Mutations at the interface between a nanobody and a HigB family toxin

The nanobody covers a stretch of β-strands and adjoining loops on its target, a HigB family toxin from a type II toxin-antitoxin system of Cyanophyceae. This surface mixes aliphatic side chains with charged and polar ones. All structures and changes in binding described here come from computation, not experiment.

Target sequence: MELRRKAQLRKDAGKHGDTKKVIESWIEVIDNSDWNDITKVRETYPSADYVNGKTVFNIKGNSYRLITIIDYSLKLVVYVTFLTHADYDKYQF

Starting nanobody sequence: EVQLVESGGGLVQAGESLRLSCAASGSSGLIEAMGWYRQPPGKQREGVAAIYLYDIIKYAESVKGRFAISKANAKNTVYLQMNSLRPEDTAVYYCKVWDGTRFYWGQGTQVTVSS

Modelled complex:
Amino acid sequence: MELRRKAQLRKDAGKHGDTKKVIESWIEVIDNSDWNDITKVRETYPSADYVNGKTVFNIKGNSYRLITIIDYSLKLVVYVTFLTHADYDKYQF
Amino acid sequence: EVQLVESGGGLVQAGESLRLSCAASGSSGLIEAMGWYRQPPGKQREGVAAIYLYDIIKYAESVKGRFAISKANAKNTVYLQMNSLRPEDTAVYYCKVWDGTRFYWGQGTQVTVSS
Repeated sequence: MELRRKAQLRKDAGKHGDTKKVIESWIEVIDNSDWNDITKVRETYPSADYVNGKTVFNIKGNSYRLITIIDYSLKLVVYVTFLTHADYDKYQF
Repeated sequence: EVQLVESGGGLVQAGESLRLSCAASGSSGLIEAMGWYRQPPGKQREGVAAIYLYDIIKYAESVKGRFAISKANAKNTVYLQMNSLRPEDTAVYYCKVWDGTRFYWGQGTQVTVSS
């Protein structure tokens, strides 16, 4: 998959002192992935969720949510926003 | 409800050009993604080009350098300029639009490229 907006992801997640290692690992997984659908995503990230056209990843257990848009036929992942659990509960999809 | 009207398909010879248009009408606010997908004869639908949030553009490798996607935000319209057409570009071309909540598909327009 081709991941877009890596710099913005690093900036947003970097506001939290405990995210650097897990986000760089997540970026590496996306860069080396070739997913055809959400079922393939869930083989690596079983808790990944699809909500109103967005794919949501859990980061550091339930501490954070990483929101993306995925186009499987174009092999594209677009980073949208990075949220705490509390902010995700308020997020309007 | 978003309604999509595709136009610009047809029969052309290899090496020629076509321009596809897709106008989105109906409700709502901001169109957050627009793209073109095609279904070649006897094959699954495949992505051709799309514009996503933040003006992020992606092309399929097979059309890179020959096709150009663009949009006119004031008209909620996406275009696909198809240059140097090849017989393998023959397909039904579909517009796809995302309004932030739902994806919508156009009815498809036939593009046929003869040698």

Residues are numbered sequentially along each chain, not by an antibody scheme. In the starting binder's CDR2 loop, Tyr52, Leu53, Tyr54 and Ile56 together cover target Arg4, Arg5, Ile69, Asp71, Leu76 and Val78, while binder Lys58 forms a salt bridge with target Glu2. In CDR3, Trp98 and Phe103 meet the target around Gly53. Each round mutates the parent, meaning the best design so far.

Round 1 evaluates Y52I/I56D/W98D, which is predicted to hurt binding severely. The variant cannot be placed reliably on the target, so its contacts are unknown. In the parent, Tyr52 and Trp98 both lie against target Ile69, and Ile56 against target Val78. Removing the rings and bringing carboxylates toward these nonpolar groups plausibly undermines the interface, though no one mutation can be blamed.

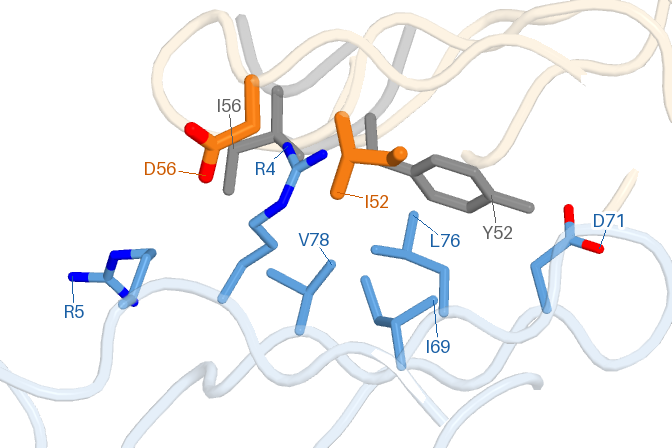
Y52I and I56D near target Arg4, Arg5, Ile69, Asp71, Leu76 and Val78, with old side chains in gray, new ones in orange and target residues in blue. Only one of the repeated predictions is pictured each time, with dashes for its possible hydrogen bonds; the discussion ignores those that don't recur across predictions.

In the I56V variant of round 2, predicted recognition of the target is about equal to that of the parent, which is retained. Valine is a carbon smaller but still β-branched and nonpolar. It keeps the contacts with target Arg4, Arg5 and Val78 and also meets Leu76, suggesting that the extra carbon contributes little.

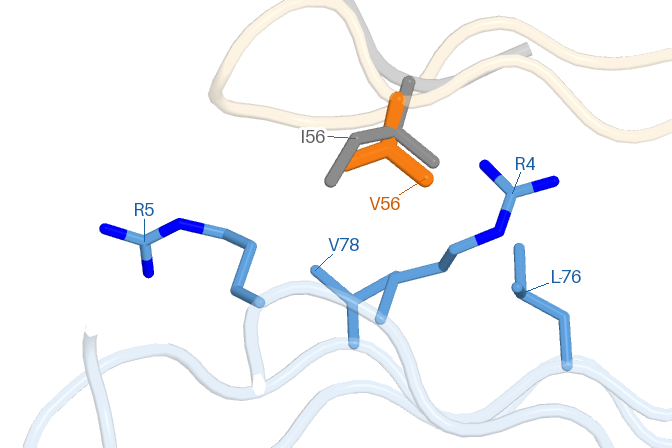
I56V beside target Arg4, Arg5, Leu76 and Val78.

With L30P/Y52F/Y54F in round 3, modelled binding improves, and this variant becomes the parent. Binder residue 52 gives up its hydrogen bond to target Asp71 but stays against Ile69, Asp71 and Leu76 and adds Leu74 and Val78. Binder Phe54 remains on target Arg5 and also reaches Val80. Position 30, in CDR1, has no lasting target contact before or after. Shedding the hydroxyls may suit the aliphatic surface, but the gain belongs to the set as a whole.

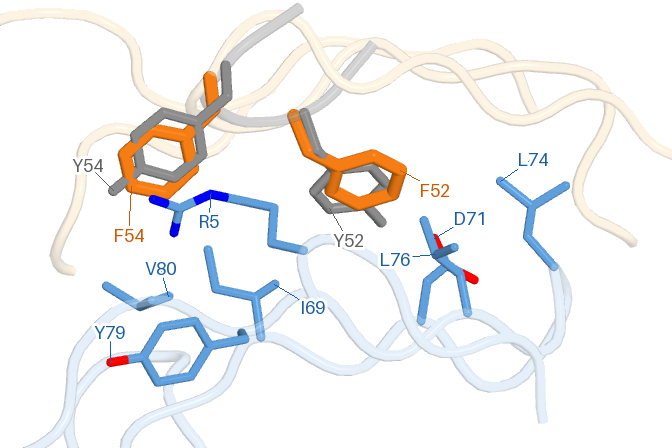
Y52F and Y54F with target Arg5, Ile69, Asp71, Leu74, Leu76 and Val80.

In round 4, given L53Y/G100L/T101Q, predicted binding drops sharply. Binder Leu53 rests on target Ile69 and Val80, whereas tyrosine keeps only Val80. Binder Phe54, Lys58 and Trp98 also lose their packing against target Val80, Glu2 and Gly53, respectively. CDR3 positions 100 and 101 only graze the target in either form, so a poor fit of the larger ring at 53 is a reasonable, unproven explanation.

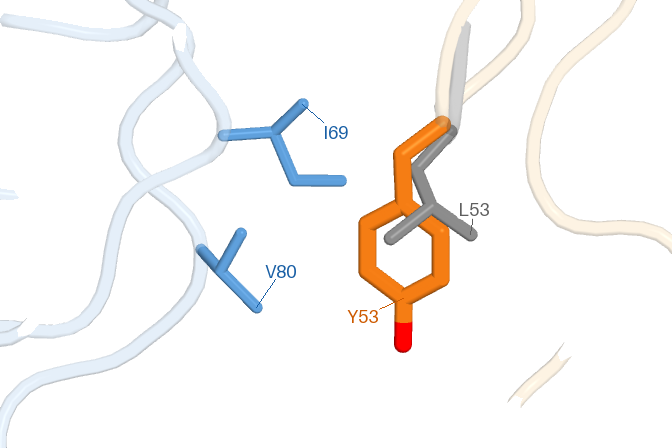
L53Y beside target Ile69 and Val80.

After T101K in round 5, computed binding appears unchanged, and the parent stands. Threonine brushes target Asn52 and Gly53, and lysine brushes Asn52 and Phe93. A side chain so loosely engaged can probably leave its charge in solvent.

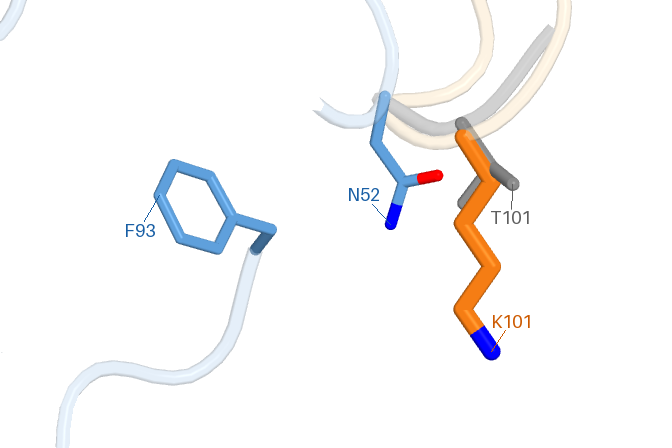
T101K near target Asn52 and Phe93.

Round 6 tests F54V/Y59D/G100A, which is predicted to hurt binding greatly. Valine at 54 lacks the reach of the ring and no longer holds target Arg5 or Val80, while binder positions 59 and 100 remain marginal. Binder Leu53 shifts from target Ile69 to Val78. Binder Lys58 loses its packing with target Glu2 and its hydrogen bond to the Leu74 backbone, and approaches the like-charged Arg4. The damage thus seems to spread across CDR2.

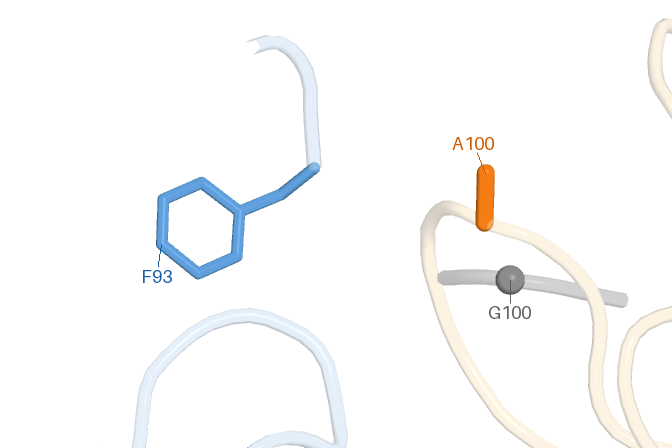
G100A near target Phe93.

In the F52Y/I56V/T101I variant of round 7, modelled recognition roughly matches that of the parent, which is kept. The restored hydroxyl at 52 bonds to target Asp71 again, while the ring loses Leu74. Binder Val56 adds target Leu76, binder Ile101 stays peripheral, and the parent's salt bridge from binder Glu32 to target Lys54 disappears. These changes may offset one another, and they caution against crediting round 3 to Phe52 alone.

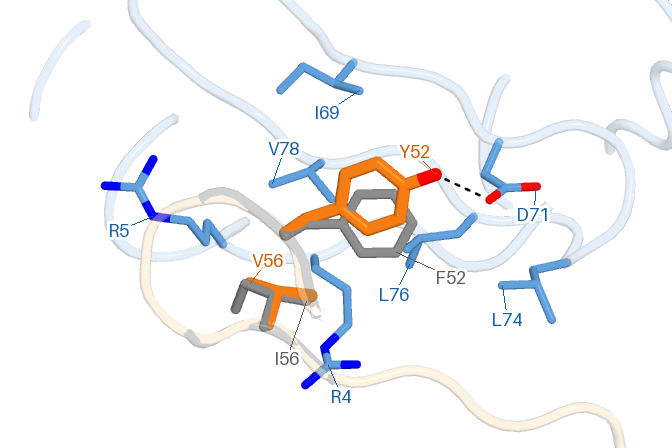
F52Y and I56V with target Arg4, Arg5, Ile69, Asp71, Leu74, Leu76 and Val78.

With A50V/F52Y/K58T in round 8, predicted binding suffers badly. Threonine at 58 still touches target Leu74 and Leu76, but forms neither lysine's salt bridge with Glu2 nor its hydrogen bond to the Leu74 backbone. Binder Val50 presses on target Leu74, which alanine only skimmed. At target Asp71, binder Tyr52 regains its hydrogen bond and binder Tyr37 loses its packing. Since F52Y is tolerated in round 7, the missing amine or the added bulk at 50 is the likelier cause.

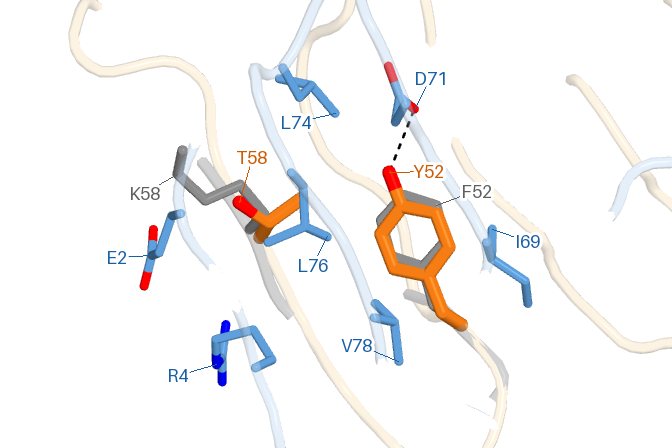
F52Y and K58T with target Glu2, Ile69, Asp71, Leu74 and Leu76.

In round 9, given L53W alone, computed binding drops steeply. The indole lies against target Arg5 and Val78, abandoning leucine's place on Ile69 and Val80. Binder Phe52 parts from target Asp71 and Leu74, and binder Glu32 loses its salt bridge to target Lys54. Together with round 4, this suggests that position 53 has room for a compact aliphatic group but not a large ring.

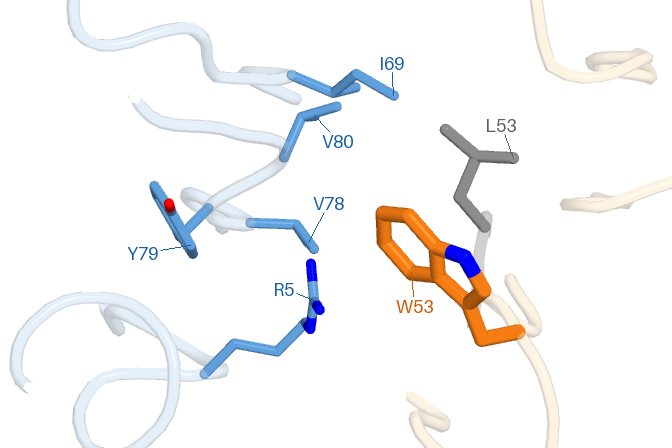
L53W among target Arg5, Ile69, Val78, Tyr79 and Val80.

After I56V in round 10, now on the parent from round 3, predicted binding looks unchanged, and the mutation is not adopted. Both side chains contact target Arg4, Arg5 and Val78. Either seems adequate to cover the target valine and the nonpolar stems of the arginines.

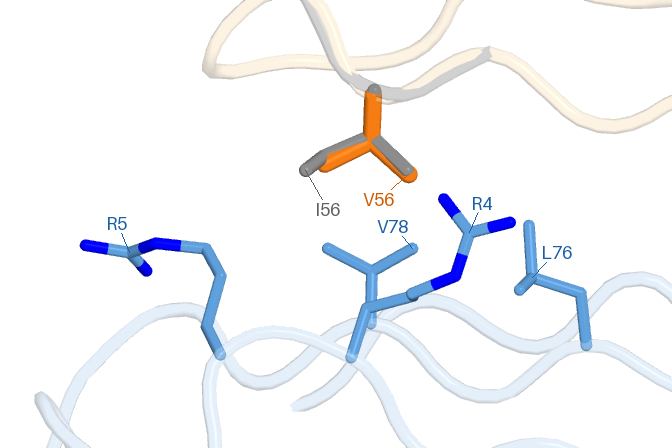
I56V with target Arg4, Arg5, Leu76 and Val78.

Round 11 evaluates W98Y, which is predicted to help binding and is carried forward in a new parent. Tryptophan lies against target Gly53, Lys54 and Ile69 without hydrogen bonding to them. Tyrosine keeps Gly53 and Ile69, adds Asn52, and hydrogen bonds to Lys54 and the Asn52 backbone. Binder Thr101 also settles against target Asn52, although binder Phe52 and Phe54 let go of target Leu74 and Val80, respectively. A phenol probably suits this spot because its ring covers nonpolar surface while its hydroxyl can both donate and accept hydrogen bonds.

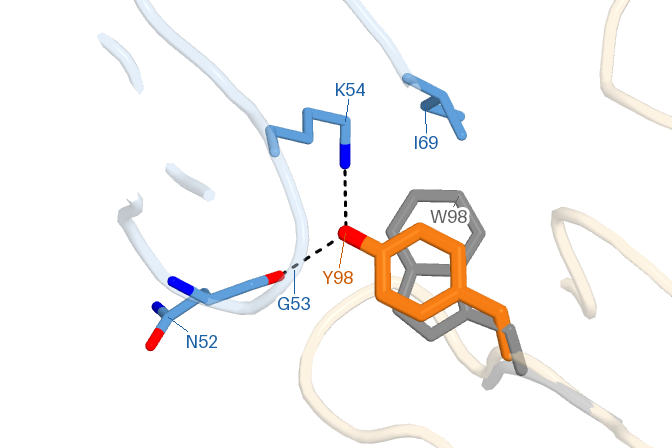
W98Y beside target Asn52, Gly53, Lys54 and Ile69.

In the T101S variant of round 12, expected recognition is on a par with the parent, so threonine stays. Lacking the methyl group, serine only grazes target Asn52 and Gly53. Threonine's closer contact with Asn52 therefore seems to be worth little.

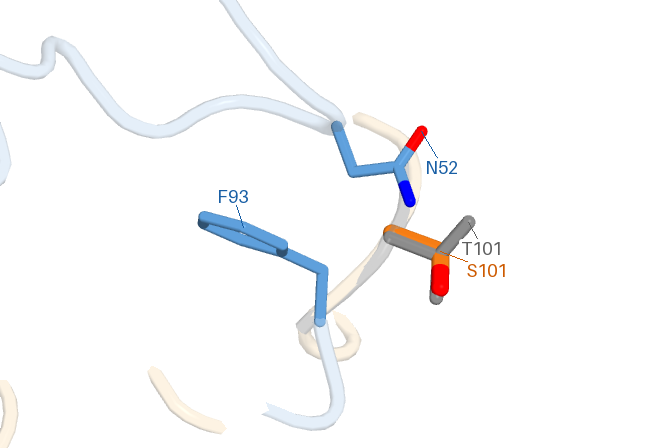
T101S near target Asn52 and Phe93.

With L53I/I56V/T101V in round 13, modelled binding is essentially unaffected, and the parent is kept. Each new side chain inherits its predecessor's target partners: Ile69 and Val80 for position 53, Arg4, Arg5 and Val78 for 56, and Asn52 for 101. Replacements of similar size apparently preserve the fit.

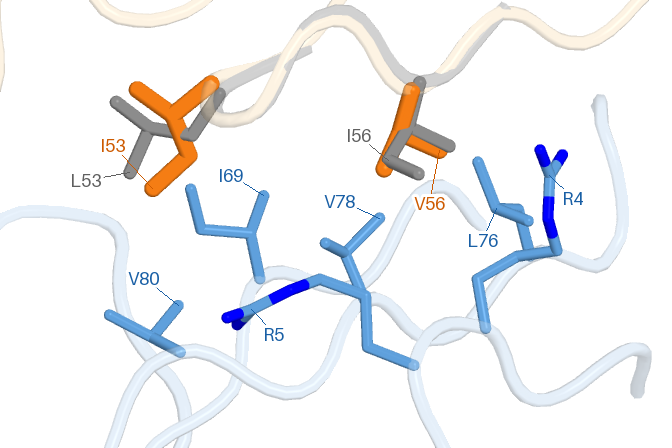
I56V and L53I with target Arg4, Arg5, Ile69, Leu76, Val78 and Val80.

In round 14, given L53I alone, predicted binding stays level, and leucine is retained. Isoleucine holds target Ile69 but here loses Val80. The poorly performing tyrosine and tryptophan variants both lose Ile69, so that may be the more important partner for this position.

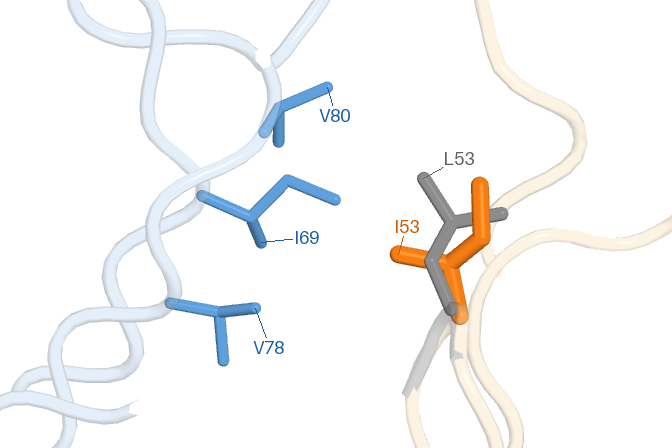
L53I beside target Ile69, Val78 and Val80.

After I56L/Y98F/T101L in round 15, computed binding is reduced. The leucines at 56 and 101 keep the parent's contacts. Phenylalanine at 98 still covers target Asn52, Gly53 and Ile69 and touches Lys54, but it lacks tyrosine's hydrogen bonds. This fits a useful role for the hydroxyl, although the mutations come together and binder Lys58 also loses its bond to the target Leu74 backbone.

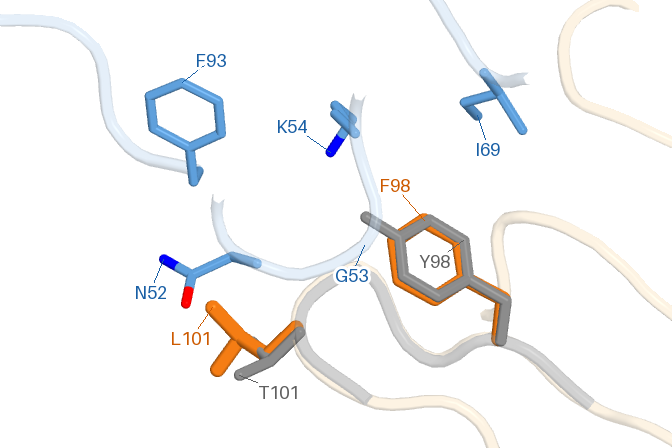
Y98F and T101L with target Asn52, Gly53, Lys54, Ile69 and Phe93.

Round 16 tests F52Y/I56V/T101I on the Tyr98 parent, where it is predicted neither to help nor to hurt binding and is not adopted. Binder Tyr52 adds a hydrogen bond to target Asp71, and binder Val56 gains target Leu76. Meanwhile, binder residue 101 loosens from target Asn52, and binder Lys58 no longer rests against target Leu74. As in round 7, either ring seems acceptable at 52, perhaps because the hydrogen bond only repays the cost of taking the hydroxyl out of water.

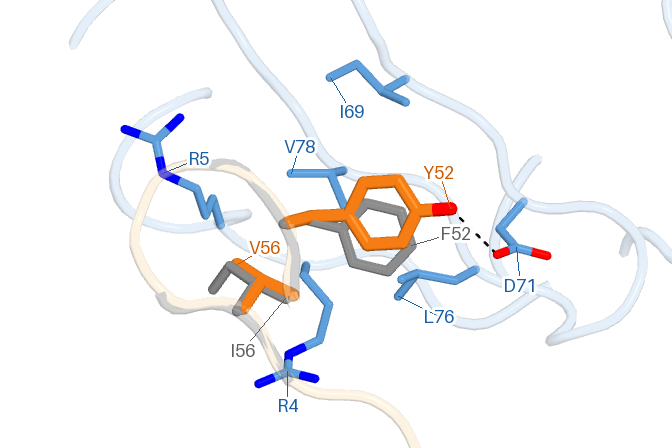
F52Y and I56V beside target Arg4, Arg5, Ile69, Asp71, Leu76 and Val78.

In the Y98V/G100L/T101Y variant of round 17, predicted recognition is far poorer than in the parent. Valine at 98 makes no persistent contact, leaving target Asn52, Gly53, Lys54 and Ile69 without the phenol. The backbones of binder Leu100 and Tyr101 now bond to target Lys54 and Asn52, respectively, and the new ring meets target Phe93. However, binder Phe103 leaves target Gly53, and binder Lys58 loses its bond to target Leu74. New contacts farther along CDR3 apparently cannot make up for these losses.

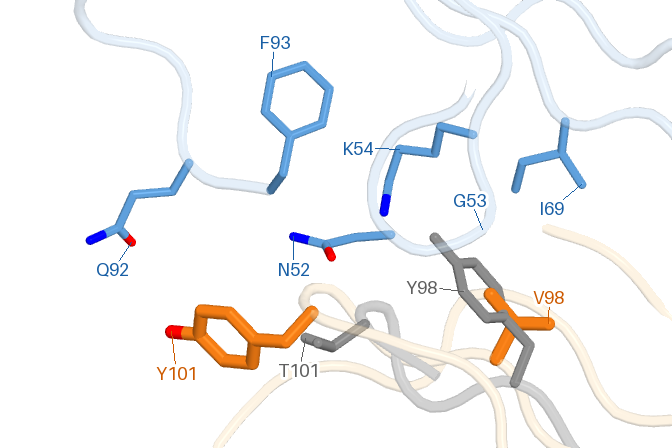
Y98V and T101Y with target Asn52, Gly53, Lys54, Ile69, Gln92 and Phe93.

With A50F/Y98Q/T101Y in round 18, modelled binding suffers heavily. Glutamine at 98 trades all of tyrosine's contacts for a hydrogen bond to the target Gly53 backbone. Binder Tyr101 engages target Val51 and Asn52, and binder Phe50 leans on target Leu74. Among other shifts, binder Tyr37 and Leu53 lose their packing with target Asp71 and Val80, and binder Lys58 again loses its bond to target Leu74. Polarity without a ring may be insufficient at 98, though crowding at 50 could also contribute.

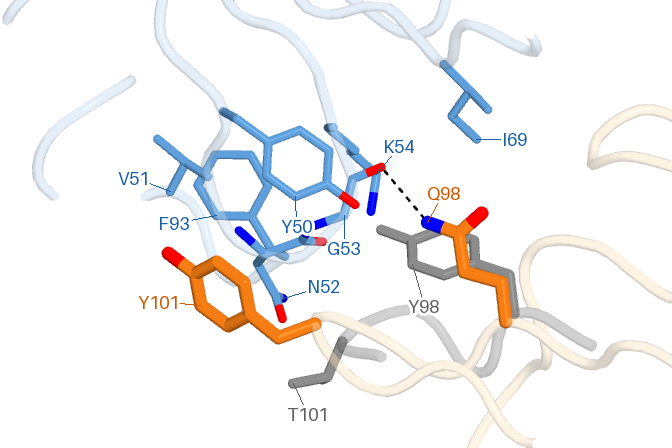
Y98Q and T101Y with target Val51, Asn52, Gly53, Lys54 and Ile69.

In round 19, given I56Y/Y98T/G100R, predicted binding falls markedly. Tyrosine at 56 keeps target Arg4 and Arg5 but loses Val78, and the backbone of neighboring binder Ile57 no longer bonds to target Arg4. Threonine at 98 has no stable partner, and binder Thr101 and Phe103 lose their contacts with target Asn52 and Gly53. Binder Arg100 reaches target Phe93 and the Gln92 backbone, but this seems small compensation for disturbing both CDR2 and CDR3.

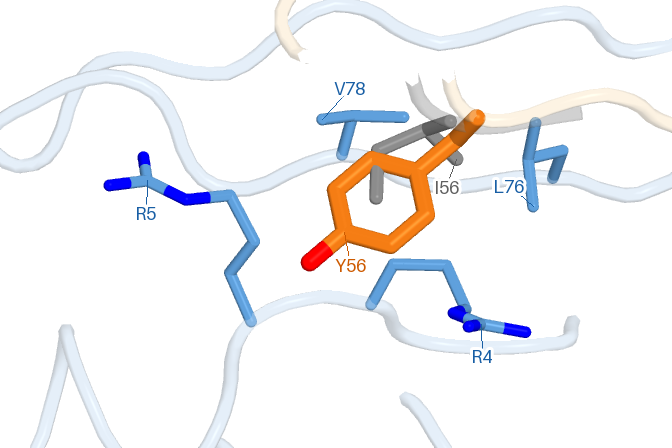
I56Y beside target Arg4, Arg5, Leu76 and Val78.

The best design overall is the parent established in round 11, carrying L30P/Y52F/Y54F/W98Y. It is predicted to bind far better than the starting nanobody, and its interface is modelled with confidence.

Final nanobody sequence: EVQLVESGGGLVQAGESLRLSCAASGSSGPIEAMGWYRQPPGKQREGVAAIFLFDIIKYAESVKGRFAISKANAKNTVYLQMNSLRPEDTAVYYCKVYDGTRFYWGQGTQVTVSS

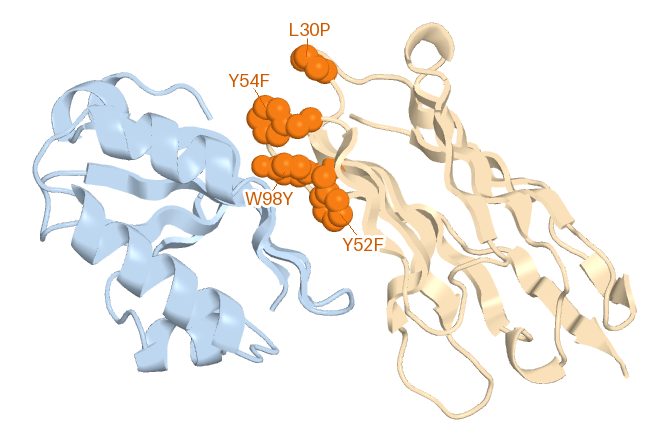
The whole final complex, with the target in pale blue, the binder in pale orange and the side chains of L30P/Y52F/Y54F/W98Y as orange spheres.

The predictions favor a binder whose CDR2 covers the nonpolar patch of target Ile69, Leu76, Val78 and Val80 with closely fitting side chains. That means phenylalanine or tyrosine at binder position 52, leucine or isoleucine at 53, and isoleucine or valine at 56. The best design also has phenylalanine at 54 against target Arg5 and lysine at 58 paired with target Glu2. In CDR3, the clearest preference is for tyrosine at 98, which combines ring contact with hydrogen bonds to target Asn52 and Lys54. Further polar links, not tested by direct mutation, join binder Glu32 and Tyr37 to target Lys54 and Asp71, and the backbones of binder Gly47 and Ile57 to target Ser73 and Arg4. Binder position 101 accepts varied side chains with little predicted effect.

The predictions disfavor a large aromatic residue at 53. On the less direct evidence of combined mutations, they also argue against removing the ring at 52, 54 or 98, dropping the hydroxyl at 98, replacing lysine with a short neutral residue at 58, enlarging position 50, and placing an acid or a bulky ring at 56.